# Side-chain changes in a nanobody designed against a Lin0512 family protein

The target is a Lin0512 family protein from Halomonas, possibly a single domain of it.

Target sequence: MAEKRLILAMGSGHAGLHEGYTQAARHAVHDALSHSSLALFQSLKLDERQARTEVTIGVQQPDSIDEQAIISEFATGEVSVTVRHGGLDVQETDGSPSRLVAAAAVAVFLTT

The site centres on a target helix running through Gln68 to Glu73 and the loop that follows, Phe74 to Gly77. Nearby lie helical His30, Leu33 and Leu38, and Val108 on a strand. The binder is a 121-residue nanobody, numbered sequentially along its chain rather than by an antibody scheme.

Starting binder: EVQLVESGGGLVQAGGSLRLSCAASGRPLSGFAVGWFRQAPGKERTFVARIKARTDHTYYADSVKGRFTISRDNAKNTVYLQMNSLKPEDTAIYYCAAIGGRLLVEEYDYWGQGTQVTVSS

A model of the two together, with the target as the first chain:
């Protein structure tokens, strides 16, 4: 079956140092998809179709991401997560970190 | 619309097992992510387990991993929670909930009325 890319979206998210990079990544994924409409998903019949989602996460410490937690943010479809070095943590004036930042790219494919 | 009805709760000794059922009417649950939640007296409702729409991918809270199993029977339009090695701290009202028509897990749209599970020591 041929797949068509339906959505390509980007987002960013941040979290406090105590919340960790995984929480920043959760926020980034939700930010990337915050503009999707319920009407669009319904008109494409996503509740009757298979979706495959590729998520790319960029953070300063890639090994810190719990990939299963990111996958669990999706209600349907197969999800693959790739974590790469990226993001740009926010620093205080003395150079110490104050906010962890994640970037997310989300690509959604449907079978035609 | 979807109506969810939980069953299978009851009183059980520590170390025992129960299987909860979440039977749906209206629409096929295969198109929904279905979650189990629980609420102990005086506590906030907490996540227990979820099974994704369309797939059998599952996700569990750390406190129940290895002891609880969520599954779906599409022919019966029912989601189950098999609870093994029960502990007194598992005592709670258990709720099932469903969310569909979305890519991301957000607020669940449909909730059951809950079923009581009591684990005696």
């Amino acid at each position: 079956m041929a797949e068509k890319r339906l959505i390509l979206a980007m987002g960013s998210g941040h979290a406090g140092l105590h919340e960790g990079y995984t929480q920043a990544a959760r926020h980034a994924v939700h930010d990337a998809l915050s503009h999707s409409s319920l009407a669009l998903f319904q008109s494409l019949k996503l509740d009757e179709r298979q979706a495959r989602t590729e998520v790319t996460i960029g953070v300063q410490q890639p090994d810190s991401i719990d990939e299963q937690a990111i996958i669990s943010e999706f209600a349907t479809g197969e999800v693959s997560v790739t974590v790469r070095h990226g993001g740009l943590d926010v620093q205080e004036t003395d150079g110490s970190p104050s906010r962890l930042v994640a970037a997310a790219a989300v690509a959604v494919f449907l079978t035609t | 619309e979807v109506q969810l009805v939980e069953s299978g709760g009851g009183l059980v000794q520590a170390g025992g097992s129960l299987r909860l059922s979440c039977a749906a009417s209206g629409r096929p649950l295969s198109g929904f992510a279905v979650g189990w939640f629980r609420q102990a007296p005086g506590k906030e409702r907490t996540f227990v387990a979820r099974i994704k729409a369309r797939t059998d991918h599952t996700y569990y809270a750390d406190s129940v991993k290895g002891r609880f199993t969520i599954s779906r029977d599409n022919a019966k339009n029912t989601v189950y929670l098999q609870m093994n090695s029960l502990k007194p701290e598992d005592t709670a009202i258990y709720y099932c909930a469903a969310i569909g028509g979305r890519l991301l897990v957000e607020e669940y749209d449909y909730w059951g009325q809950g079923t009581q599970v009591t684990v005696s020591s």

Its CDR2 lies along the helix and loop, while CDR3 presents nonpolar side chains around target Phe74. All structures and outcomes here are computed, not measured. Each mutant is made from, and compared with, the best design so far.

## Tyr59 to Thr and Leu104 to Ile

Binder Tyr59, in CDR2, rests on target Gln68, Ala69 and Ser72, while Leu104, in CDR3, meets target His30, Leu33 and Phe74. With Thr59 and Ile104 included, the binder is predicted to fall far behind the starting design, and no reliable complex emerges. Threonine may be too short to cover the helix, and isoleucine, branching closer to the backbone, may fit poorly despite matching leucine in size.

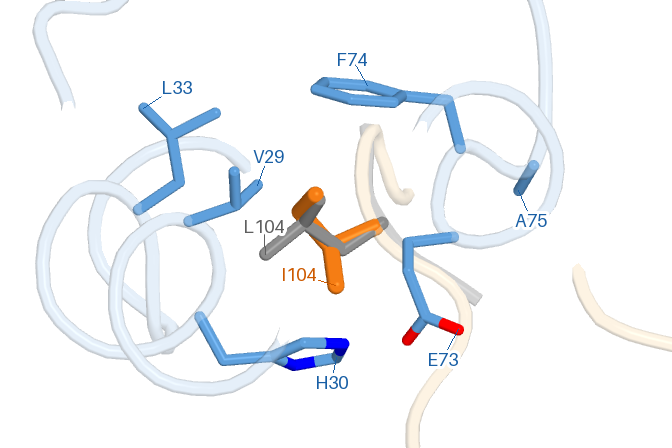
Leu104 to Ile near target His30, Leu33 and Phe74, with the old side chain gray, the new one orange and target residues blue. In every panel, a dashed line is a polar contact in that particular model; some don't hold up in repeat predictions, and the text doesn't count them.

## Arg27 to Tyr and Lys52 to Trp

Binder Arg27, in CDR1, has no consistent partner. Lys52, in CDR2, lies against target Phe74 and Ala75 and hydrogen-bonds to the Gly77 backbone. If we introduce Tyr27 and Trp52, we expect much looser binding. The binder's placement becomes uncertain, perhaps because a rigid indole cannot follow the loop as lysine does.

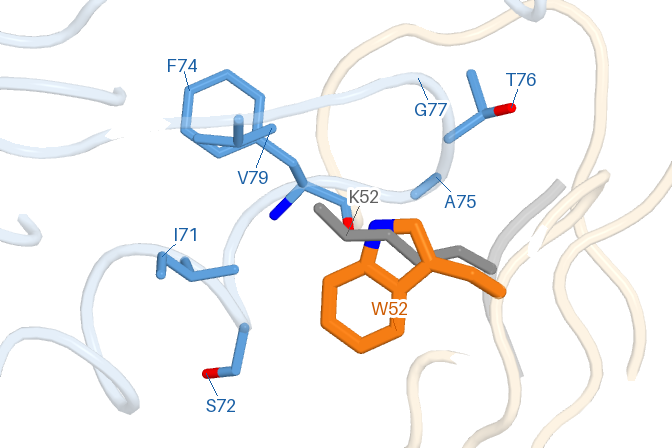
Lys52 to Trp beside target Phe74, Ala75 and Gly77.

## Arg27 to Tyr and Tyr59 to Glu

The same CDR1 change now accompanies replacement of the binder tyrosine covering target Gln68, Ala69 and Ser72. The predicted effect on target engagement is a reduction. Tyr27 hydrogen-bonds to target Asp47 and Glu48, but Glu59 touches only Ser72, and binder Arg50 and Lys52 lose their bonds to the target backbone. Reduced helix coverage may be responsible. Since Tyr27 permits a defined complex here, Trp52 is the likelier culprit in the previous mutant.

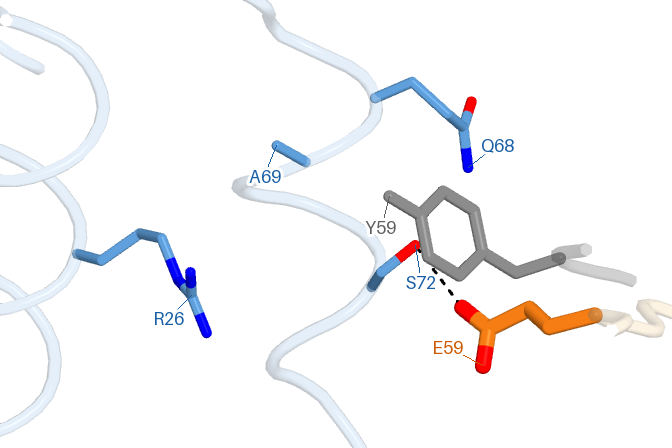
Tyr59 to Glu beside target Gln68, Ala69 and Ser72.

## Thr55 to Gly and Val105 to Pro

Binder Thr55 grazes target Gly77 and Glu78. Val105 contacts target Glu73, Phe74 and Ala75, sharing a backbone hydrogen bond with Glu73. As long as Gly55 and Pro105 are present, the binder is expected to underperform badly, and it finds no dependable position. Proline lacks an amide hydrogen and could disrupt the backbone pairing, while glycine may loosen CDR2.

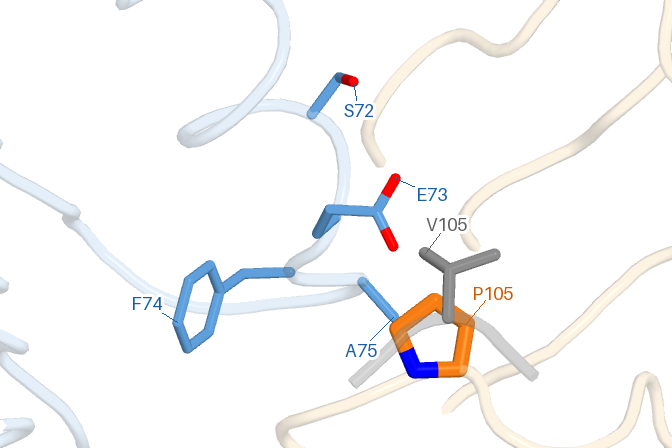
Val105 to Pro beside target Glu73, Phe74 and Ala75.

## Arg50 to Lys and Val105 to Arg

Binder Arg50 hydrogen-bonds to the backbone of target Ser72, next to Val105's contacts at Glu73 to Ala75. Introducing Lys50 and Arg105 gives far weaker predicted binding, with no trustworthy arrangement of the chains. Lysine keeps the charge but loses arginine's reach and bonding geometry, and Arg105 may be too large for a spot that suits compact valine.

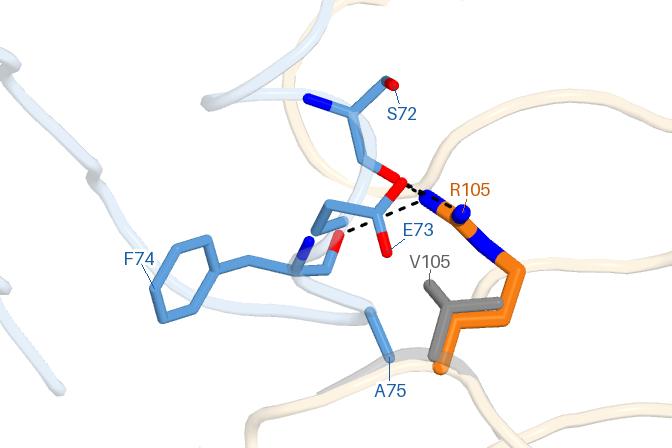
Val105 to Arg near target Ser72, Glu73 and Phe74.

## Arg54 to Lys and Gly101 to Phe

Both binder residues are peripheral, Arg54 brushing target Arg49 and Thr76, and Gly101 brushing target Leu38. With Lys54 and Phe101, computed engagement drops sharply and the complex is unresolved. Such faint contacts do not explain the result, though CDR3 may need glycine's small size or backbone freedom.

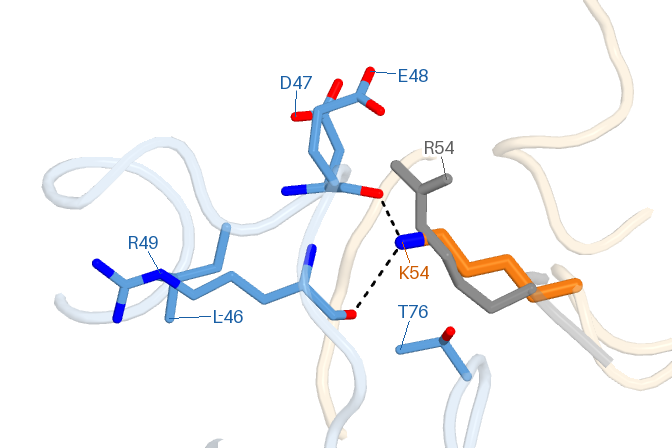
Arg54 to Lys near target Arg49 and Thr76.

## Ala53 to Asp and Leu104 to Pro

Binder Ala53 sits against target Thr76, its backbone hydrogen-bonding to Ala75 and Thr76, while Leu104 covers target His30, Leu33 and Phe74. Carrying Asp53 and Pro104, the binder is predicted to trail the best design so far by a wide margin. No credible binding mode appears. Aspartate may bury a charge at a close approach, and proline both shortens the side chain and constrains CDR3.

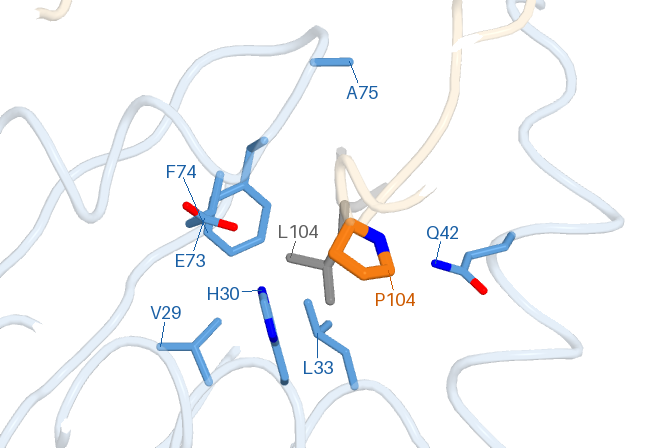
Leu104 to Pro near target His30, Leu33 and Phe74.

## Thr55 to Ile and Gly101 to Arg

Binder Thr55 only skims target Gly77 and Glu78, as Gly101 does Leu38. If we introduce Ile55 and Arg101, the modelled binding is much looser and the docking uncertain. Both large replacements for Gly101 accompany severe losses, suggesting limited room there, although neither is tested alone.

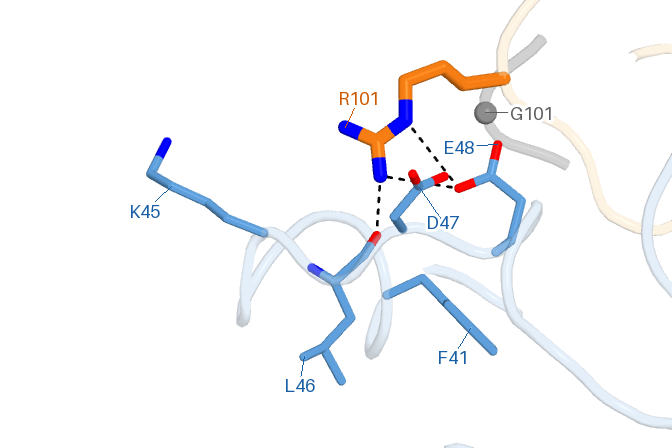
Gly101 to Arg near target Leu46, Asp47 and Glu48.

## Lys52 to Ile and Arg54 to Tyr

Binder Lys52 contacts target Phe74, Ala75 and the Gly77 backbone, whereas Arg54 hardly reaches target Arg49 and Thr76. The predicted effect of Ile52 and Tyr54 on engagement is an improvement, and both are carried forward.

Ile52 touches only target Ala75, but Tyr54 lies against target Arg49 and Gln50 and hydrogen-bonds to the Asp47 and Arg49 backbones. Binder Ala53 gains a backbone bond with target Gly77, and Thr55 settles against Gly77 and Glu78, although His57 and Tyr59 lose contacts with target Gln68. A neutral ring plausibly suits the neighbourhood of target Arg49 better than another positive charge.

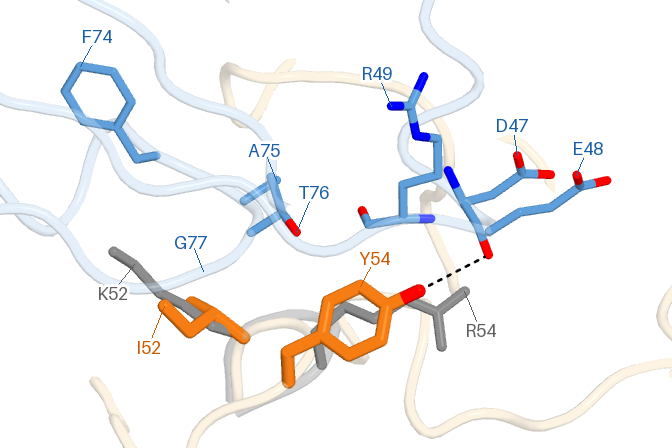
Arg54 to Tyr and Lys52 to Ile, with target Arg49, Ala75 and Gly77.

## Thr55 to Pro and Leu104 to Met

Binder Thr55 now rests on target Gly77 and Glu78, and Leu104 on target His30, Leu33, Glu73 and Phe74. With Pro55 and Met104, the binder is expected to underperform the best design so far. Methionine keeps leucine's partners and adds target Val29, while proline retains only Glu78. Binder Ala53 loses its packing on target Thr76 and its bond to Gly77, and Arg27 loses a salt bridge to target Asp47. Proline may distort CDR2, or flexible methionine may fit less snugly.

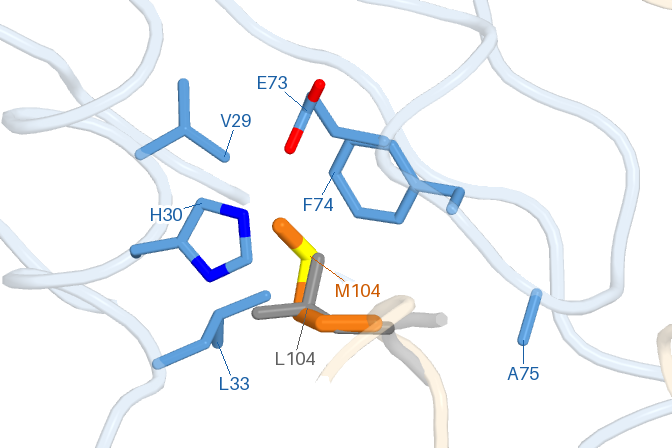
Leu104 to Met near target Val29, His30, Leu33 and Phe74.

## Gly100 to Arg and Leu103 to Val

In CDR3, binder Gly100 grazes target Asp47. Leu103 nestles against target Leu33, Leu46 and Phe74 and shares a backbone hydrogen bond with Ala75. Introducing Arg100 and Val103 leads to far looser predicted binding, without a settled complex. Valine probably falls short of this hydrophobic patch, and arginine may crowd the loop despite the acid nearby.

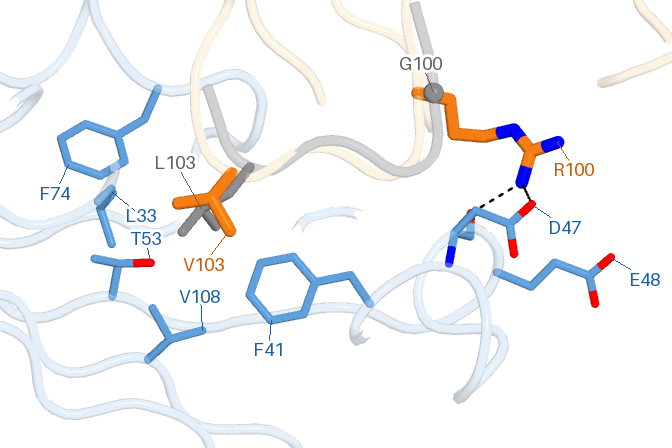
Leu103 to Val and Gly100 to Arg, with target Leu33, Asp47 and Phe74.

## Ile52 to Tyr and Leu104 to Trp

Binder Ile52 touches target Ala75, and Leu104 lies among target His30, Leu33, Glu73 and Phe74. Tyr52 and Trp104 greatly reduce computed engagement, leaving the binder's orientation undetermined. Either ring could be too bulky, and the result echoes the earlier mutant with tryptophan at position 52.

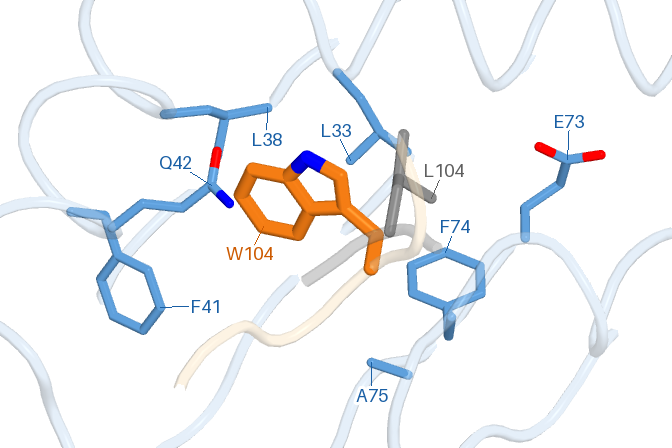
Leu104 to Trp near target Leu33, Glu73 and Phe74.

## Leu103 to Phe and Leu104 to Tyr

These adjacent binder leucines both contact target Leu33 and Phe74. When both become aromatic, the binder is predicted to lag far behind, and no convincing complex forms. The patch seems to select for shape as well as hydrophobicity, accommodating flat rings poorly.

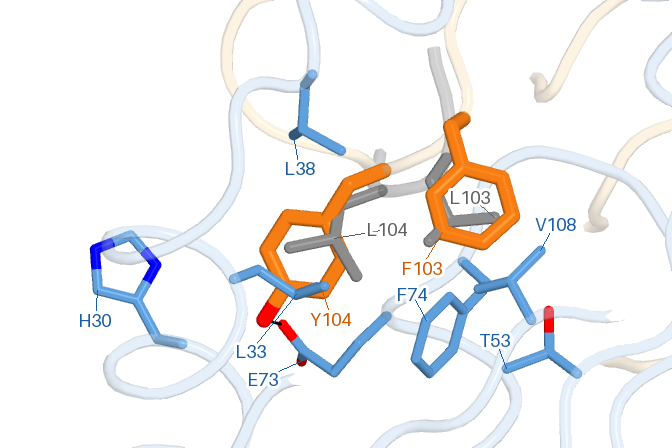
Leu103 to Phe and Leu104 to Tyr around target His30, Leu33 and Phe74.

## Gly31 to Thr and Ile52 to Arg

Binder Gly31, in CDR1, brushes target Leu46 and Asp47, while Ile52 contacts just Ala75. If we introduce Thr31 and Arg52, we expect tighter binding, and this mutant becomes the best design so far.

The binder shifts on the target. Thr31 has no stable partner, but Arg52 lies along target Ile71 and Thr76 and hydrogen-bonds to the backbones of Phe74, Thr76 and Gly77. Binder Arg50 gains a hydrogen bond to target Ser72 and a salt bridge to Glu73, and His57 regains its bond to Gln68. Binder Arg27 and Ala53 give up some contacts. Arg52 is the likely contributor, since its slender stem can deliver a guanidinium group to carbonyls that isoleucine cannot bond with.

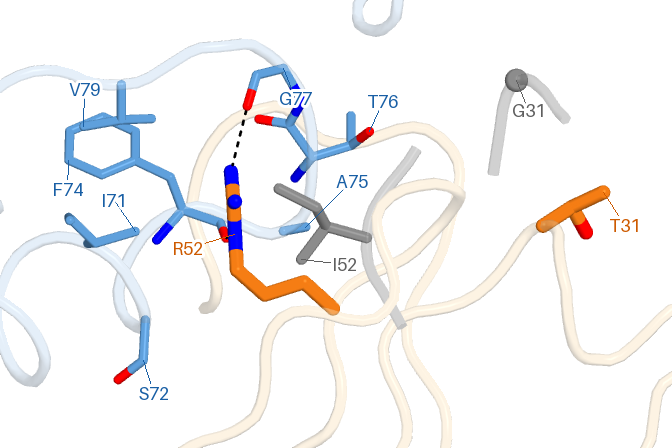
Ile52 to Arg and Gly31 to Thr, with target Ile71, Phe74, Thr76 and Gly77.

## Thr55 to Asn and His57 to Phe

Binder Thr55 now lacks a regular partner, while His57 hydrogen-bonds to target Gln68 and rests on Ile71 and Ser72. With Asn55 and Phe57, predicted engagement improves, and both changes are retained.

Asn55 also stays clear of the target. Phe57 gives up the hydrogen bond but covers all the same helix residues, suggesting that nonpolar coverage matters more here. Binder Tyr54 moves from target Arg49 onto Thr76 and Gly77, and Arg52 trades packing on target Thr76 for Phe74.

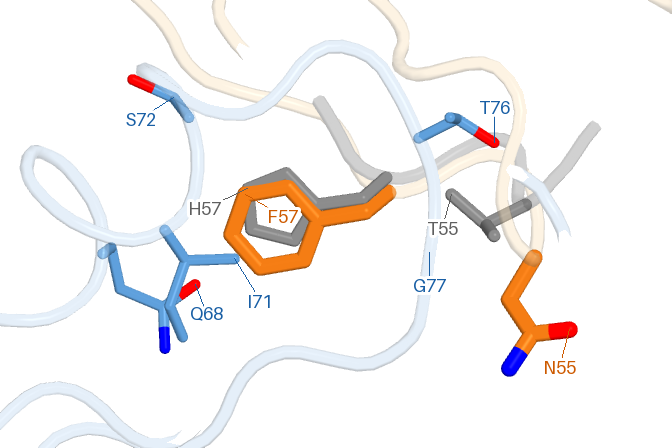
His57 to Phe and Thr55 to Asn, with target Gln68, Ile71 and Ser72.

## Thr31 to Tyr and Leu104 to Arg

Binder Thr31 lightly touches target Arg49, and Leu104 remains on target His30, Leu33 and Phe74. As long as Tyr31 and Arg104 are included, the binder is expected to fare far worse. Tyr31 leans on Arg49, while Arg104 hydrogen-bonds to His30 and touches Leu33 but abandons Phe74. Binder Arg50 loses its salt bridge, and Arg52 loses its contact with target Phe74 and a backbone bond to Ile71. A charge on this largely nonpolar patch may unsettle the wider interface.

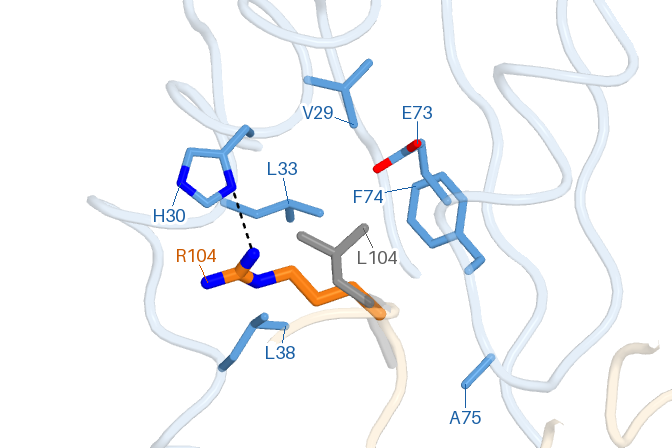
Leu104 to Arg near target His30, Leu33 and Phe74.

## Phe57 to Tyr and Leu103 to Glu

Binder Phe57 covers target Gln68, Ile71 and Ser72, and Leu103 now sits among target Leu38, Phe74 and Val108. Introducing Tyr57 and Glu103 gives much weaker modelled binding and no well-defined complex. Burying a carboxylate among hydrophobic residues is probably the larger cost, so the result says little about tyrosine's added hydroxyl.

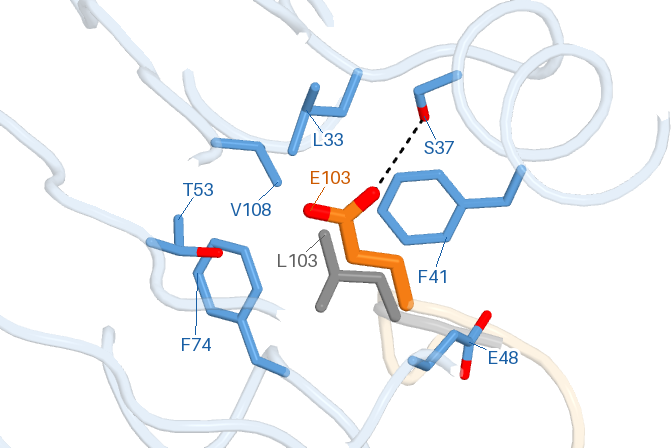
Leu103 to Glu near target Leu33, Phe74 and Val108.

## Leu103 to Asn and Leu104 to Gly

Together, these binder leucines span target His30, Leu33, Leu38, Phe74 and Val108. The predicted effect of Asn103 and Gly104 is a steep fall in engagement, with the binder no longer reliably placed. A small polar residue and a glycine presumably leave the hydrophobic patch uncovered.

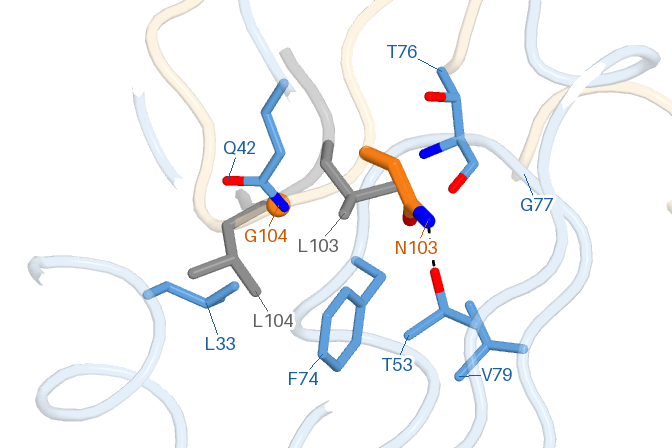
Leu103 to Asn and Leu104 to Gly near target Leu33 and Phe74.

## Arg50 to Gly and Tyr54 to Arg

Binder Arg50 hydrogen-bonds to target Ser72 and pairs with Glu73, while Tyr54 lies over target Thr76, Gly77 and Glu78. With Gly50 and Arg54, the binder is predicted to fall well below the best design so far, by a large margin. Gly50 has no lasting contact, and Arg54 bonds only to the backbone of target Arg49. Binder Arg52 slips from target Ile71 toward Ala75 and Thr76, and Ala53 loses its bond to Thr76. Removing both a polar anchor and a covering ring probably loosens CDR2.

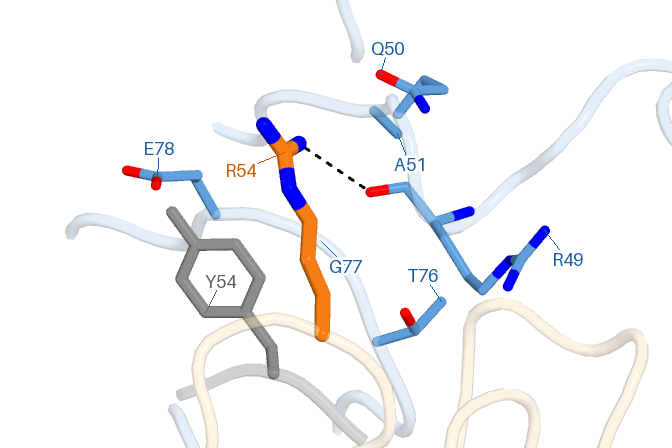
Tyr54 to Arg near target Arg49, Thr76 and Gly77.

## The resulting design and the target's preferences

The best design overall carries Gly31 to Thr, Lys52 to Arg, Arg54 to Tyr, Thr55 to Asn and His57 to Phe. Its interface is modelled with confidence, and its predicted binding is far better than that of the start.

Final binder: EVQLVESGGGLVQAGGSLRLSCAASGRPLSTFAVGWFRQAPGKERTFVARIRAYNDFTYYADSVKGRFTISRDNAKNTVYLQMNSLKPEDTAIYYCAAIGGRLLVEEYDYWGQGTQVTVSS

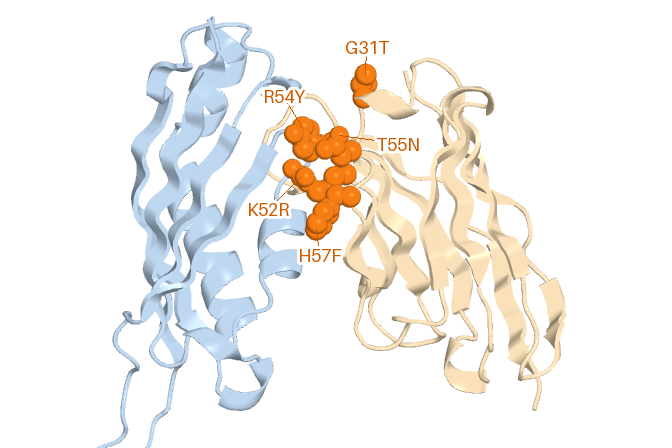
The whole final complex, with the target pale blue, the binder pale orange and side chains that differ from the start as orange spheres.

Because changes come in pairs, preferences at single positions remain inferences. The predictions favor a binder that satisfies the exposed backbone from target Ile71 to Gly77. Binder Arg52 bonds along this stretch, Arg50 engages target Ser72 and Glu73, and Ala53, Leu103 and Val105 contribute backbone hydrogen bonds. Around them, aromatic residues are favored, with Tyr54 on the target loop and Phe57 and Tyr59 on the helix. Leucines at 103 and 104, with compact Val105, suit the hydrophobic surface around target Phe74. Binder Thr31 and Asn55 have no evident role at the interface.

The predictions disfavor aromatic bulk at binder position 52, large residues in place of Gly100 or Gly101, and loss of Arg50 or Tyr59. They also argue against proline or added charge at positions 103 to 105. Every mutant that replaces either CDR3 leucine is predicted to bind less well, even when the substitute is another aliphatic residue.